Client: The target is replication factor A protein 3 from Sistotremastrum.

Target sequence: MAQIEDVRINGKMMGEYVGKIARMVGKVNRVVDRSAVFTTSDGMTISVTLLPDAKITDTIVEFVGQVVNDTTLKMLAVYNMGDDEDLLSVVDQTVELIHKPQFSNMFY

Starting binder sequence: MKLFEKFKGDPDLKKEFYEVFYELVDKIKKRAKDDDDDDDDVDELIEILEKLFEIAFKIKSPEKAERILDYLEDLFERFLQ

Predicted starting complex, target first:
């Protein structure tokens, strides 16, 4: 089942998507209790409020969640994407590009 | 749509994988030509999608490679409808 209502974003875009569901790829720096300290694809540090059953096994993950504010994401799902940090820059280039006006109605 | 699923467990299918990938690239280019110009952003998009593809191919774990290929497939599906 496709979840086409969610949009791929990076850290600097979060303020524009408060209240909406977004997908964010980044690096999990540490998990403290119910929160993850997360570096977004564009290098911003945010907090992700985790579900109790979150299974984070890799350094690089994609979170699907509701944007609470410009520094906080409330998790709905997490997908482990390996440990290769080079993925972050490629993902960020993708996110920046798909948000350009010429593509804005094609990817979200 | 599961364009790339058949390739995840077989590293010898790399050539076949690129054939599917470049067919999808050709569709993106044809759709973009309706704007009457070569667009550096379209070329940049294609280059970035190819980089994602190469990263997926280097990953030894089928499950982790699947996640990157699913990311790439979702991008193609949204673009092509």
């Amino acid at each position: 089942m496709a979840q086409i209502e969610d949009v791929r974003i990076n850290g600097k875009m979060m303020g524009e998507y408060v209240g909406k569901i977004a997908r964010m790829v980044g690096k999990v720096n540490r998990v403290v209790d119910r929160s993850a300290v997360f570096t977004t694809s564009d290098g911003m540090t945010i907090s992700v409020t985790l579900l109790p059953d979150a299974k984070i096994t890799d350094t690089i993950v994609e979170f699907v969640g509701q944007v609470v504010n410009d520094t906080t994401l409330k998790m709905l799902a997490v997908y482990n994407m390996g440990d290769d940090e080079d993925l972050l820059s490629v993902v960020d280039q993708t996110v920046e590009l798909i948000h350009k006006p010429q593509f804005s109605n094609m990817f979200y | 749509m599961k364009l790339f699923e058949k390739f995840k467990g077989d590293p010898d299918l790399k050539k076949e994988f690129y054939e599917v990938f470049y067919e999808l690239v050709d569709k993106i280019k044809k759709r973009a030509k309706d704007d009457d110009d070569d667009d550096d952003d379209v070329d940049e998009l294609i280059e970035i999608l190819e980089k994602l593809f190469e990263i997926a191919f280097k990953i030894k774990s089928p499950e982790k490679a699947e996640r990157i290929l699913d990311y790439l497939e979702d991008l193609f599906e949204r673009f092509l409808q």

Consultant: The structures and binding outcomes discussed here are all computed, not measured.

Client: In the binder's second helix, Asp41 forms a salt bridge with target Lys100 and a hydrogen bond with Gln102, while Leu45 rests on target Leu97, Phe103 and Phe107. Does Asp41Gln/Leu45Met reduce affinity?

Consultant: Yes, predicted affinity falls, and no reliable binding pose emerges. Losing the charge pairing may matter, but either substitution could be responsible.

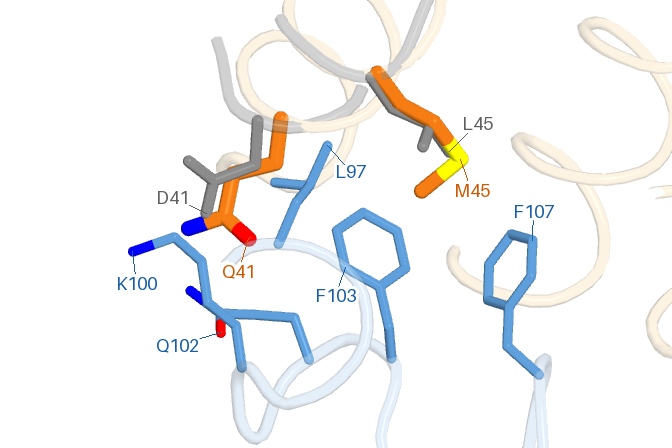
Asp41Gln/Leu45Met near target Leu97, Lys100, Gln102 and Phe103, with old side chains gray, new ones orange and target residues blue. These views use one predicted model apiece and draw its polar contacts as dashes; the text goes by what most predictions agree on, which may be fewer bonds.

Client: Binder Ile55, in the second helix, touches target Leu87 and Val90; Arg67, in the third, grazes target Tyr79, Asn80 and Met81. Is Ile55Val/Arg67Leu an improvement?

Consultant: No, it is a predicted step backward, with no dependable pose. Valine may be too short for that hydrophobic patch, though its effect is not isolated.

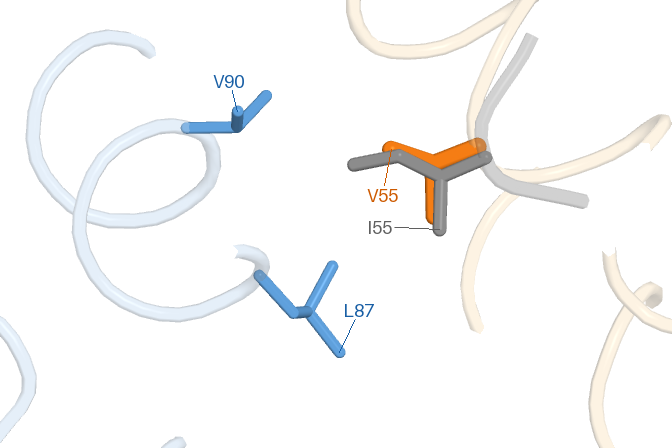
Ile55Val beside target Leu87 and Val90.

Client: Binder Phe79, ending the third helix, lies against target Met106 and Phe107. Does Arg67Phe/Phe79Arg make a better binder?

Consultant: No, a poorer one in the predictions, again without a trustworthy pose. A charge probably suits those nonpolar neighbors badly, although position 67 may contribute.

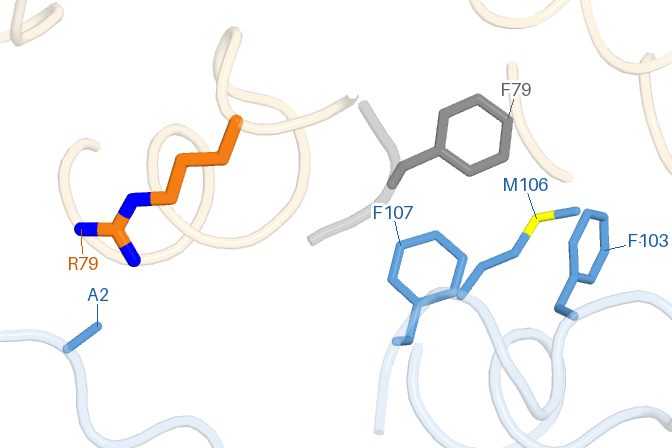
Phe79Arg, overlaid on the earlier pose, near target Phe103, Met106 and Phe107.

Client: Binder Ile59 sits in a loop without steady target contact. What is the impact of Ile59Gln/Phe79Leu?

Consultant: Positive, the predictions suggest, making this the best design so far. Gln59 brushes target Asp84, and Leu79 keeps the contact with target Phe107. A polar loop residue or a smaller hydrophobic one at the helix end might help; the contacts do not settle which.

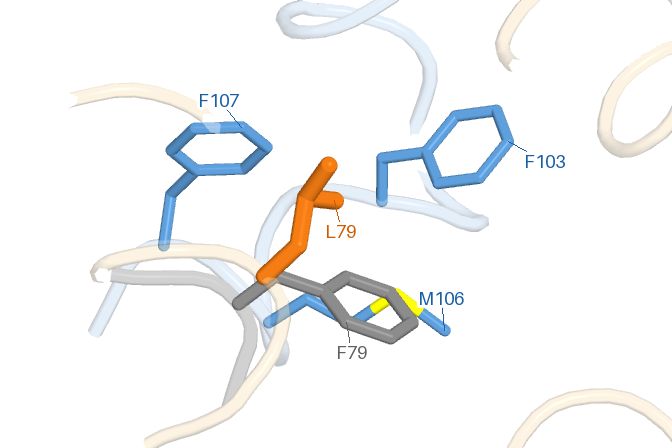
Phe79Leu near target Phe103, Met106 and Phe107.

Client: Binder Ile48, in the second helix, meets target Gln93 and Thr94. Would Ile48Leu be preferred over the best design so far?

Consultant: Yes, it is predicted to bind better and is carried forward. Leucine touches the same residues, so the gain may come from its shape or its greater preference for helices.

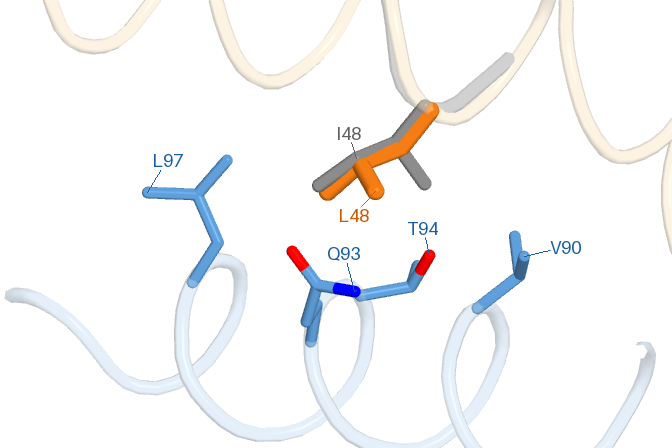
Ile48Leu among target Val90, Gln93, Thr94 and Leu97.

Client: Binder Ile55 now contacts target Asp86, Leu87 and Val90, and Leu79 contacts target Phe103 and Phe107. How does Ile55Ala/Leu79Gln change binding?

Consultant: It sharply erodes predicted binding. Ala55 hardly reaches target Leu87. Gln79 lies against target Met106 and Phe107, with a backbone hydrogen bond to Met106. Both substitutions remove hydrophobic surface, which probably outweighs that bond.

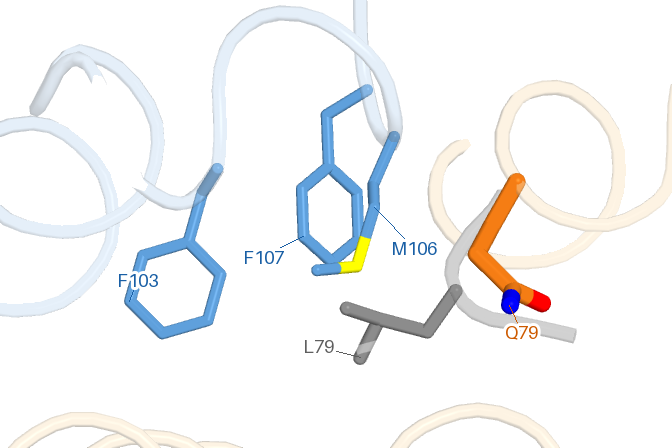
Leu79Gln near target Phe103, Met106 and Phe107.

Client: Binder Leu45 rests on target Leu97 and Phe103. Does Leu45Asn reduce affinity?

Consultant: Yes, computed affinity drops. Asn45 only skims target Leu97, the binder shifts, and its Asp41 loses the salt bridge to target Lys100. A small polar side chain seems unable to hold this hydrophobic patch.

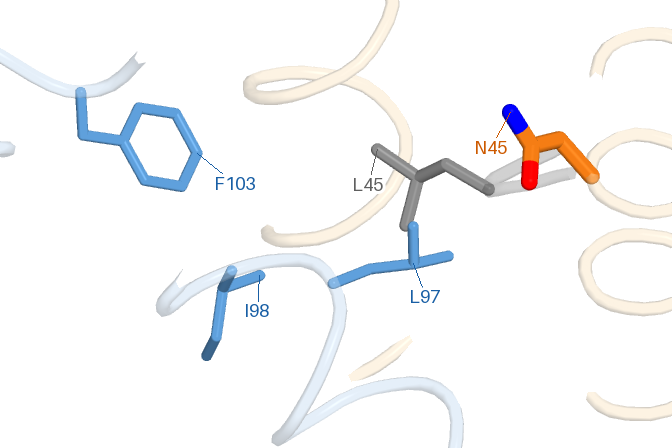
Leu45Asn near target Leu97, Ile98 and Phe103.

Client: Binder Asp37, in a loop, has no steady contact, and Lys64, in the third helix, touches target Gly82. Is Asp37Leu/Lys64Ser an improvement?

Consultant: Yes, a predicted improvement, and it becomes the best design so far. Leu37 settles against target Gln102 and Phe103, and binder Asp41 regains its hydrogen bond to Gln102. Ser64 lightly touches target Asp58 and Asn80 through Gly82. Extra hydrophobic cover is a plausible reason, but the two substitutions share the credit.

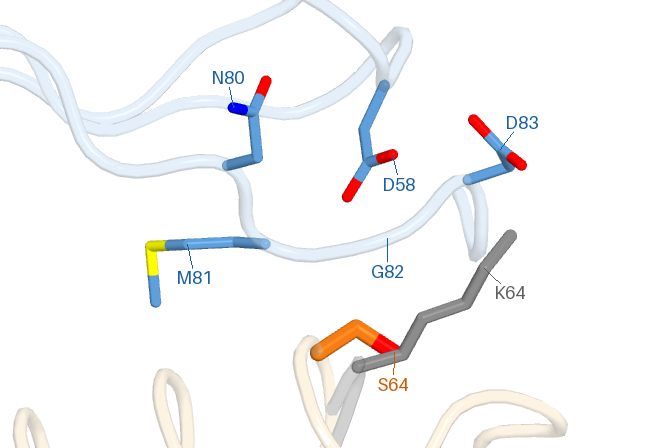
Lys64Ser near target Asp58, Asn80, Met81 and Gly82.

Client: In the binder's third helix, Arg67 lies on target Tyr79 and Asn80, and Tyr71 on target Arg8, Val25, Glu62, Met81 and Val91. Does Arg67Asn/Tyr71Phe make a better binder?

Consultant: No, the two are predicted to be on par, so neither substitution is kept. Asn67 hydrogen-bonds to the backbone of target Asn80, while Phe71 retains the ring's contacts except with target Glu62. The hydroxyl appears dispensable.

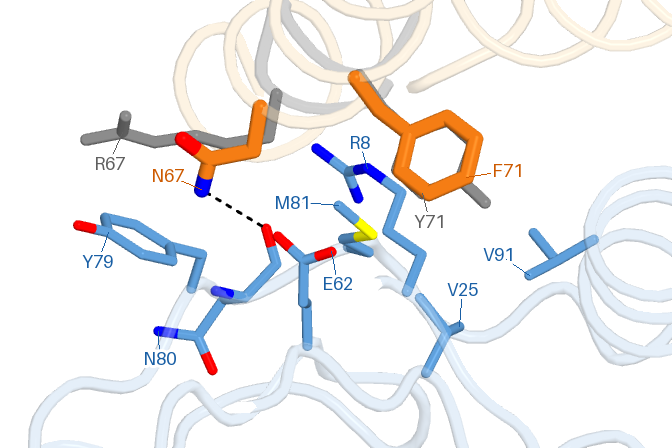
Arg67Asn/Tyr71Phe near target Arg8, Val25, Glu62, Asn80 and Met81.

Client: Binder Phe76, also in that helix, has no steady target contact. What is the impact of Tyr71Phe/Phe76Met?

Consultant: Negligible, according to the predictions. Met76 also stays clear of the target. Phe71 touches only target Arg8 and Val91 here, without an evident cost.

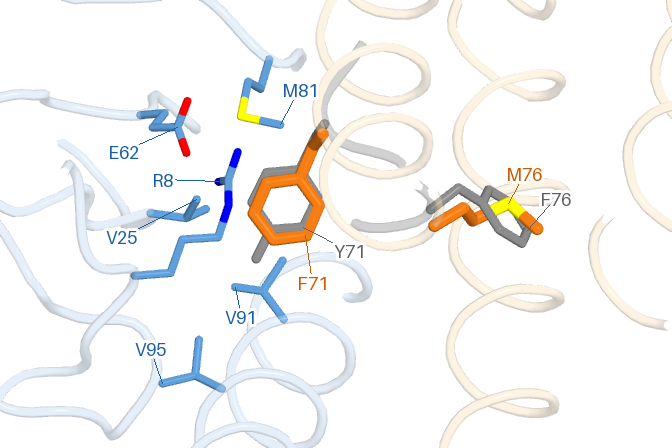
Tyr71Phe/Phe76Met with target Arg8, Val25, Met81 and Val91.

Client: Binder Asp74, a turn along from Tyr71, forms a salt bridge with target Arg8. Would Tyr71Phe/Asp74Glu be preferred?

Consultant: No, the best design so far is predicted to bind far better. Phe71 keeps its neighbors, and Glu74 pairs with target Arg8 and Arg23, but it also approaches the like-charged target Glu62, and the pose shifts. Since Tyr71Phe is tolerated in other variants, suspicion falls on the longer acid.

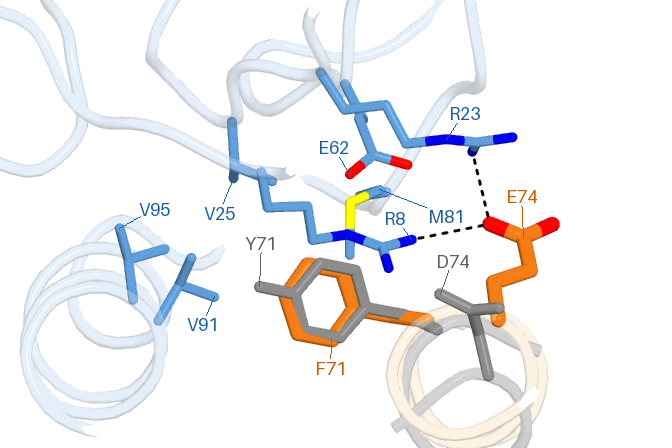
Tyr71Phe/Asp74Glu near target Arg8, Arg23 and Glu62.

Client: Binder Glu44 touches target Leu97, beside Leu45 on target Leu97 and Phe103. How does Glu44Ala/Leu45Val change binding?

Consultant: It erodes modelled binding. Both new residues keep those partners, so the contacts explain little. Smaller side chains may fit less snugly, and valine is less comfortable in a helix.

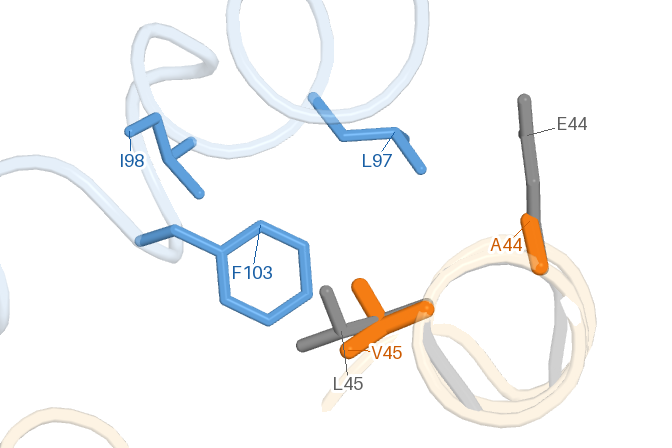
Glu44Ala/Leu45Val near target Leu97, Ile98 and Phe103.

Client: Binder Leu48 meets target Gln93 and Thr94, and Tyr71 occupies the patch around target Arg8 and Val25. Does Leu48Val/Tyr71Arg reduce affinity?

Consultant: Yes, predicted affinity falls steeply. Val48 keeps its partners. Arg71 pairs with target Glu62 but leaves Val25 and Val91 and comes close to target Arg8 and Arg23. Repulsion is a likely cause, though the shorter Val48 may add to it.

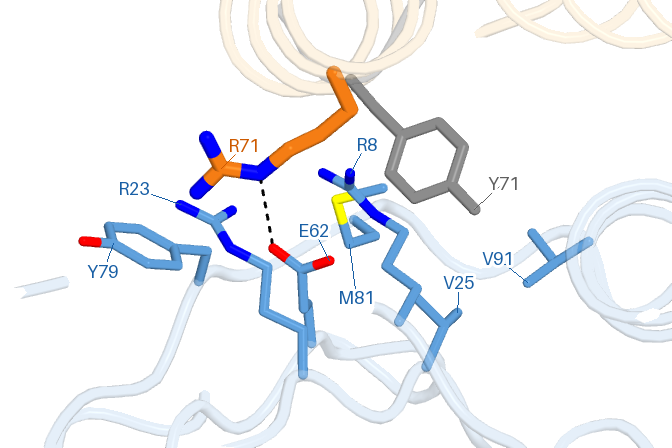
Tyr71Arg near target Arg8, Arg23, Glu62 and Met81.

Client: Binder Leu75, in the third helix, touches target Thr94 and Phe107, and Arg67 touches target Tyr79 and Asn80. Is Arg67Asn/Leu75Val an improvement?

Consultant: No, it is computed to be on par. Val75 keeps target Phe107 but loses Thr94, while Asn67 again bonds to the target's Asn80 backbone. The effects may be small or may cancel.

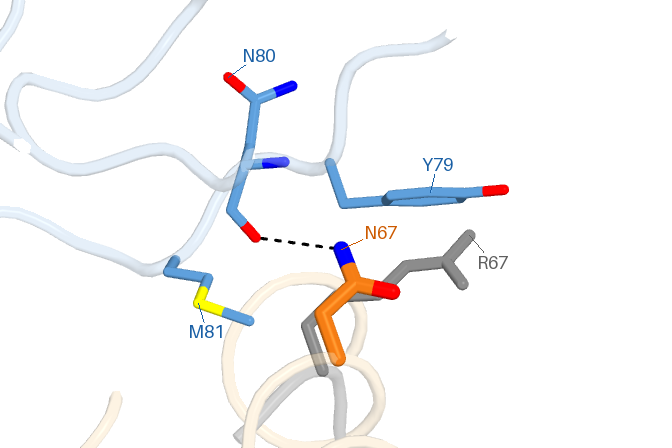
Arg67Asn beside target Tyr79, Asn80 and Met81.

Client: Returning to binder Leu45, on target Leu97 and Phe103, and Tyr71, by target Arg8, does Leu45Trp/Tyr71Glu make a better binder?

Consultant: No, predicted binding is about equal. Trp45 spreads further, onto target Thr94, Ile98 and Phe107. Glu71 trades the ring's packing for a salt bridge with target Arg8, close to the like-charged Glu62. A gain at one site could mask a loss at the other.

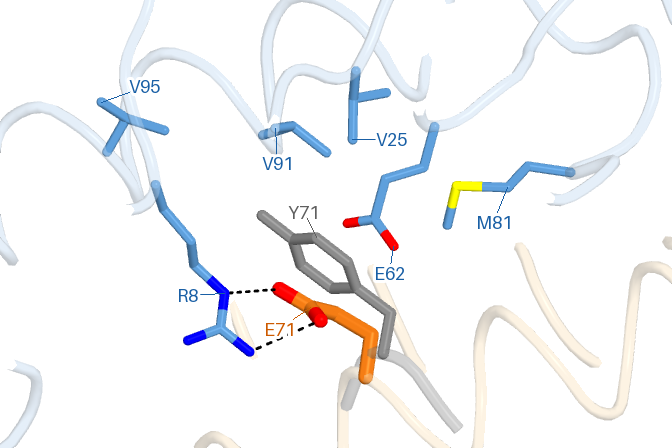
Tyr71Glu near target Arg8, Val25, Glu62 and Met81.

Client: Binder Leu72, in the third helix, makes no steady target contact. What is the impact of Leu72Val?

Consultant: Most likely negligible, by the predictions. Valine makes no steady contact either, which probably explains the tolerance.

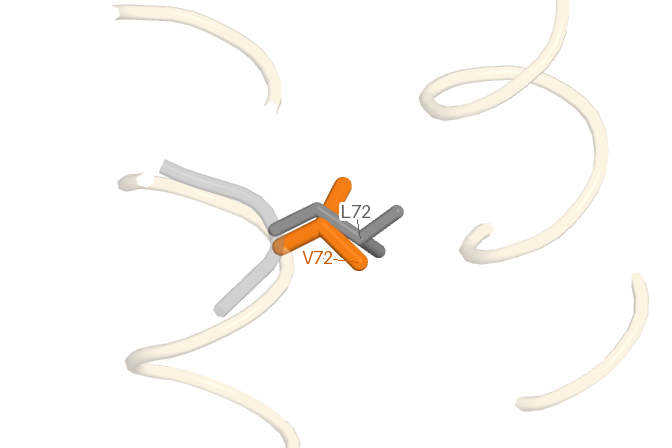
Leu72Val, with no target residue close enough to draw.

Client: Binder Gly9, in a loop, and Glu50, in the second helix, also lack steady contacts. Would Gly9Lys/Glu50Lys be preferred?

Consultant: No, neither design is predicted to bind better. Both lysines stay off the interface, where added positive charge apparently matters little.

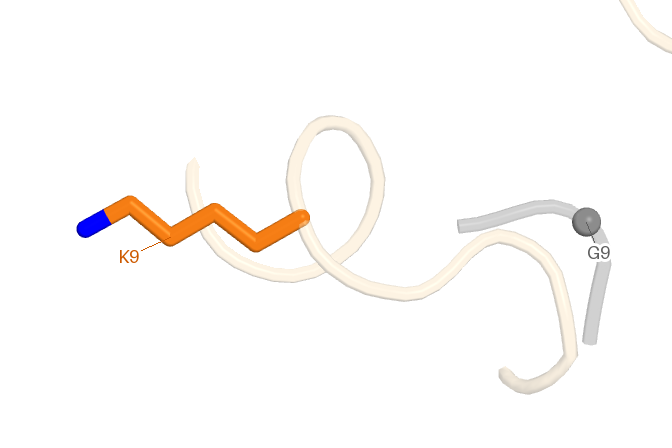
Gly9Lys, with the old binder overlaid on the new pose and no target residue near enough to draw.

Client: Which design is best overall, and what does this target want from a binder?

Consultant: The best carries Asp37Leu/Ile48Leu/Ile59Gln/Lys64Ser/Phe79Leu. It is predicted to bind far better than the start, with a confidently modelled interface.

Final binder sequence: MKLFEKFKGDPDLKKEFYEVFYELVDKIKKRAKDDDLDDDDVDELIELLEKLFEIAFKQKSPESAERILDYLEDLFERLLQ

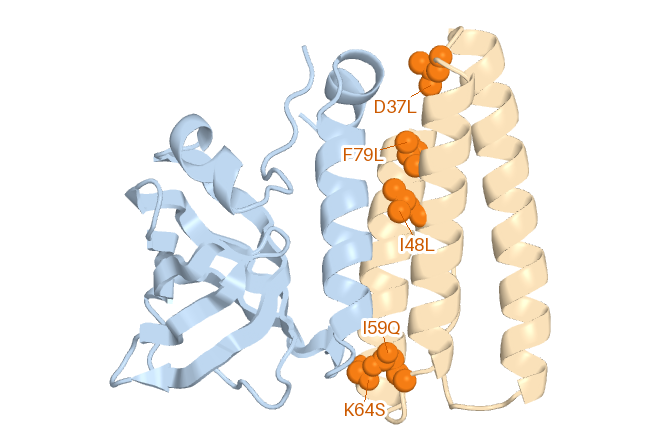
The final complex, with the target pale blue, the binder pale orange and side chains that differ from the start as orange spheres.

Consultant: The predictions favor hydrophobic side chains along the target's helical face. Binder Leu37 and Leu45 cover target Phe103, with Leu45 also on Leu97. Binder Leu48 meets target Gln93 and Thr94, Ile55 covers target Leu87 and Val90, and Leu75 and Leu79 meet target Phe107. At binder position 71, tyrosine or phenylalanine suits the patch around target Val25, Met81 and Val91. The favored design also keeps binder Asp41 paired with target Lys100, Asp74 with target Arg8, and Arg78 with target Asp6.

The predictions argue against small or polar residues at binder position 45. More tentatively, since these come from paired substitutions, they disfavor shortening Ile55, removing the charge at 41, polar or charged residues at 79, arginine at 71 and glutamate at 74. A new salt bridge is no guarantee of better predicted binding where the target's positive and negative charges sit side by side.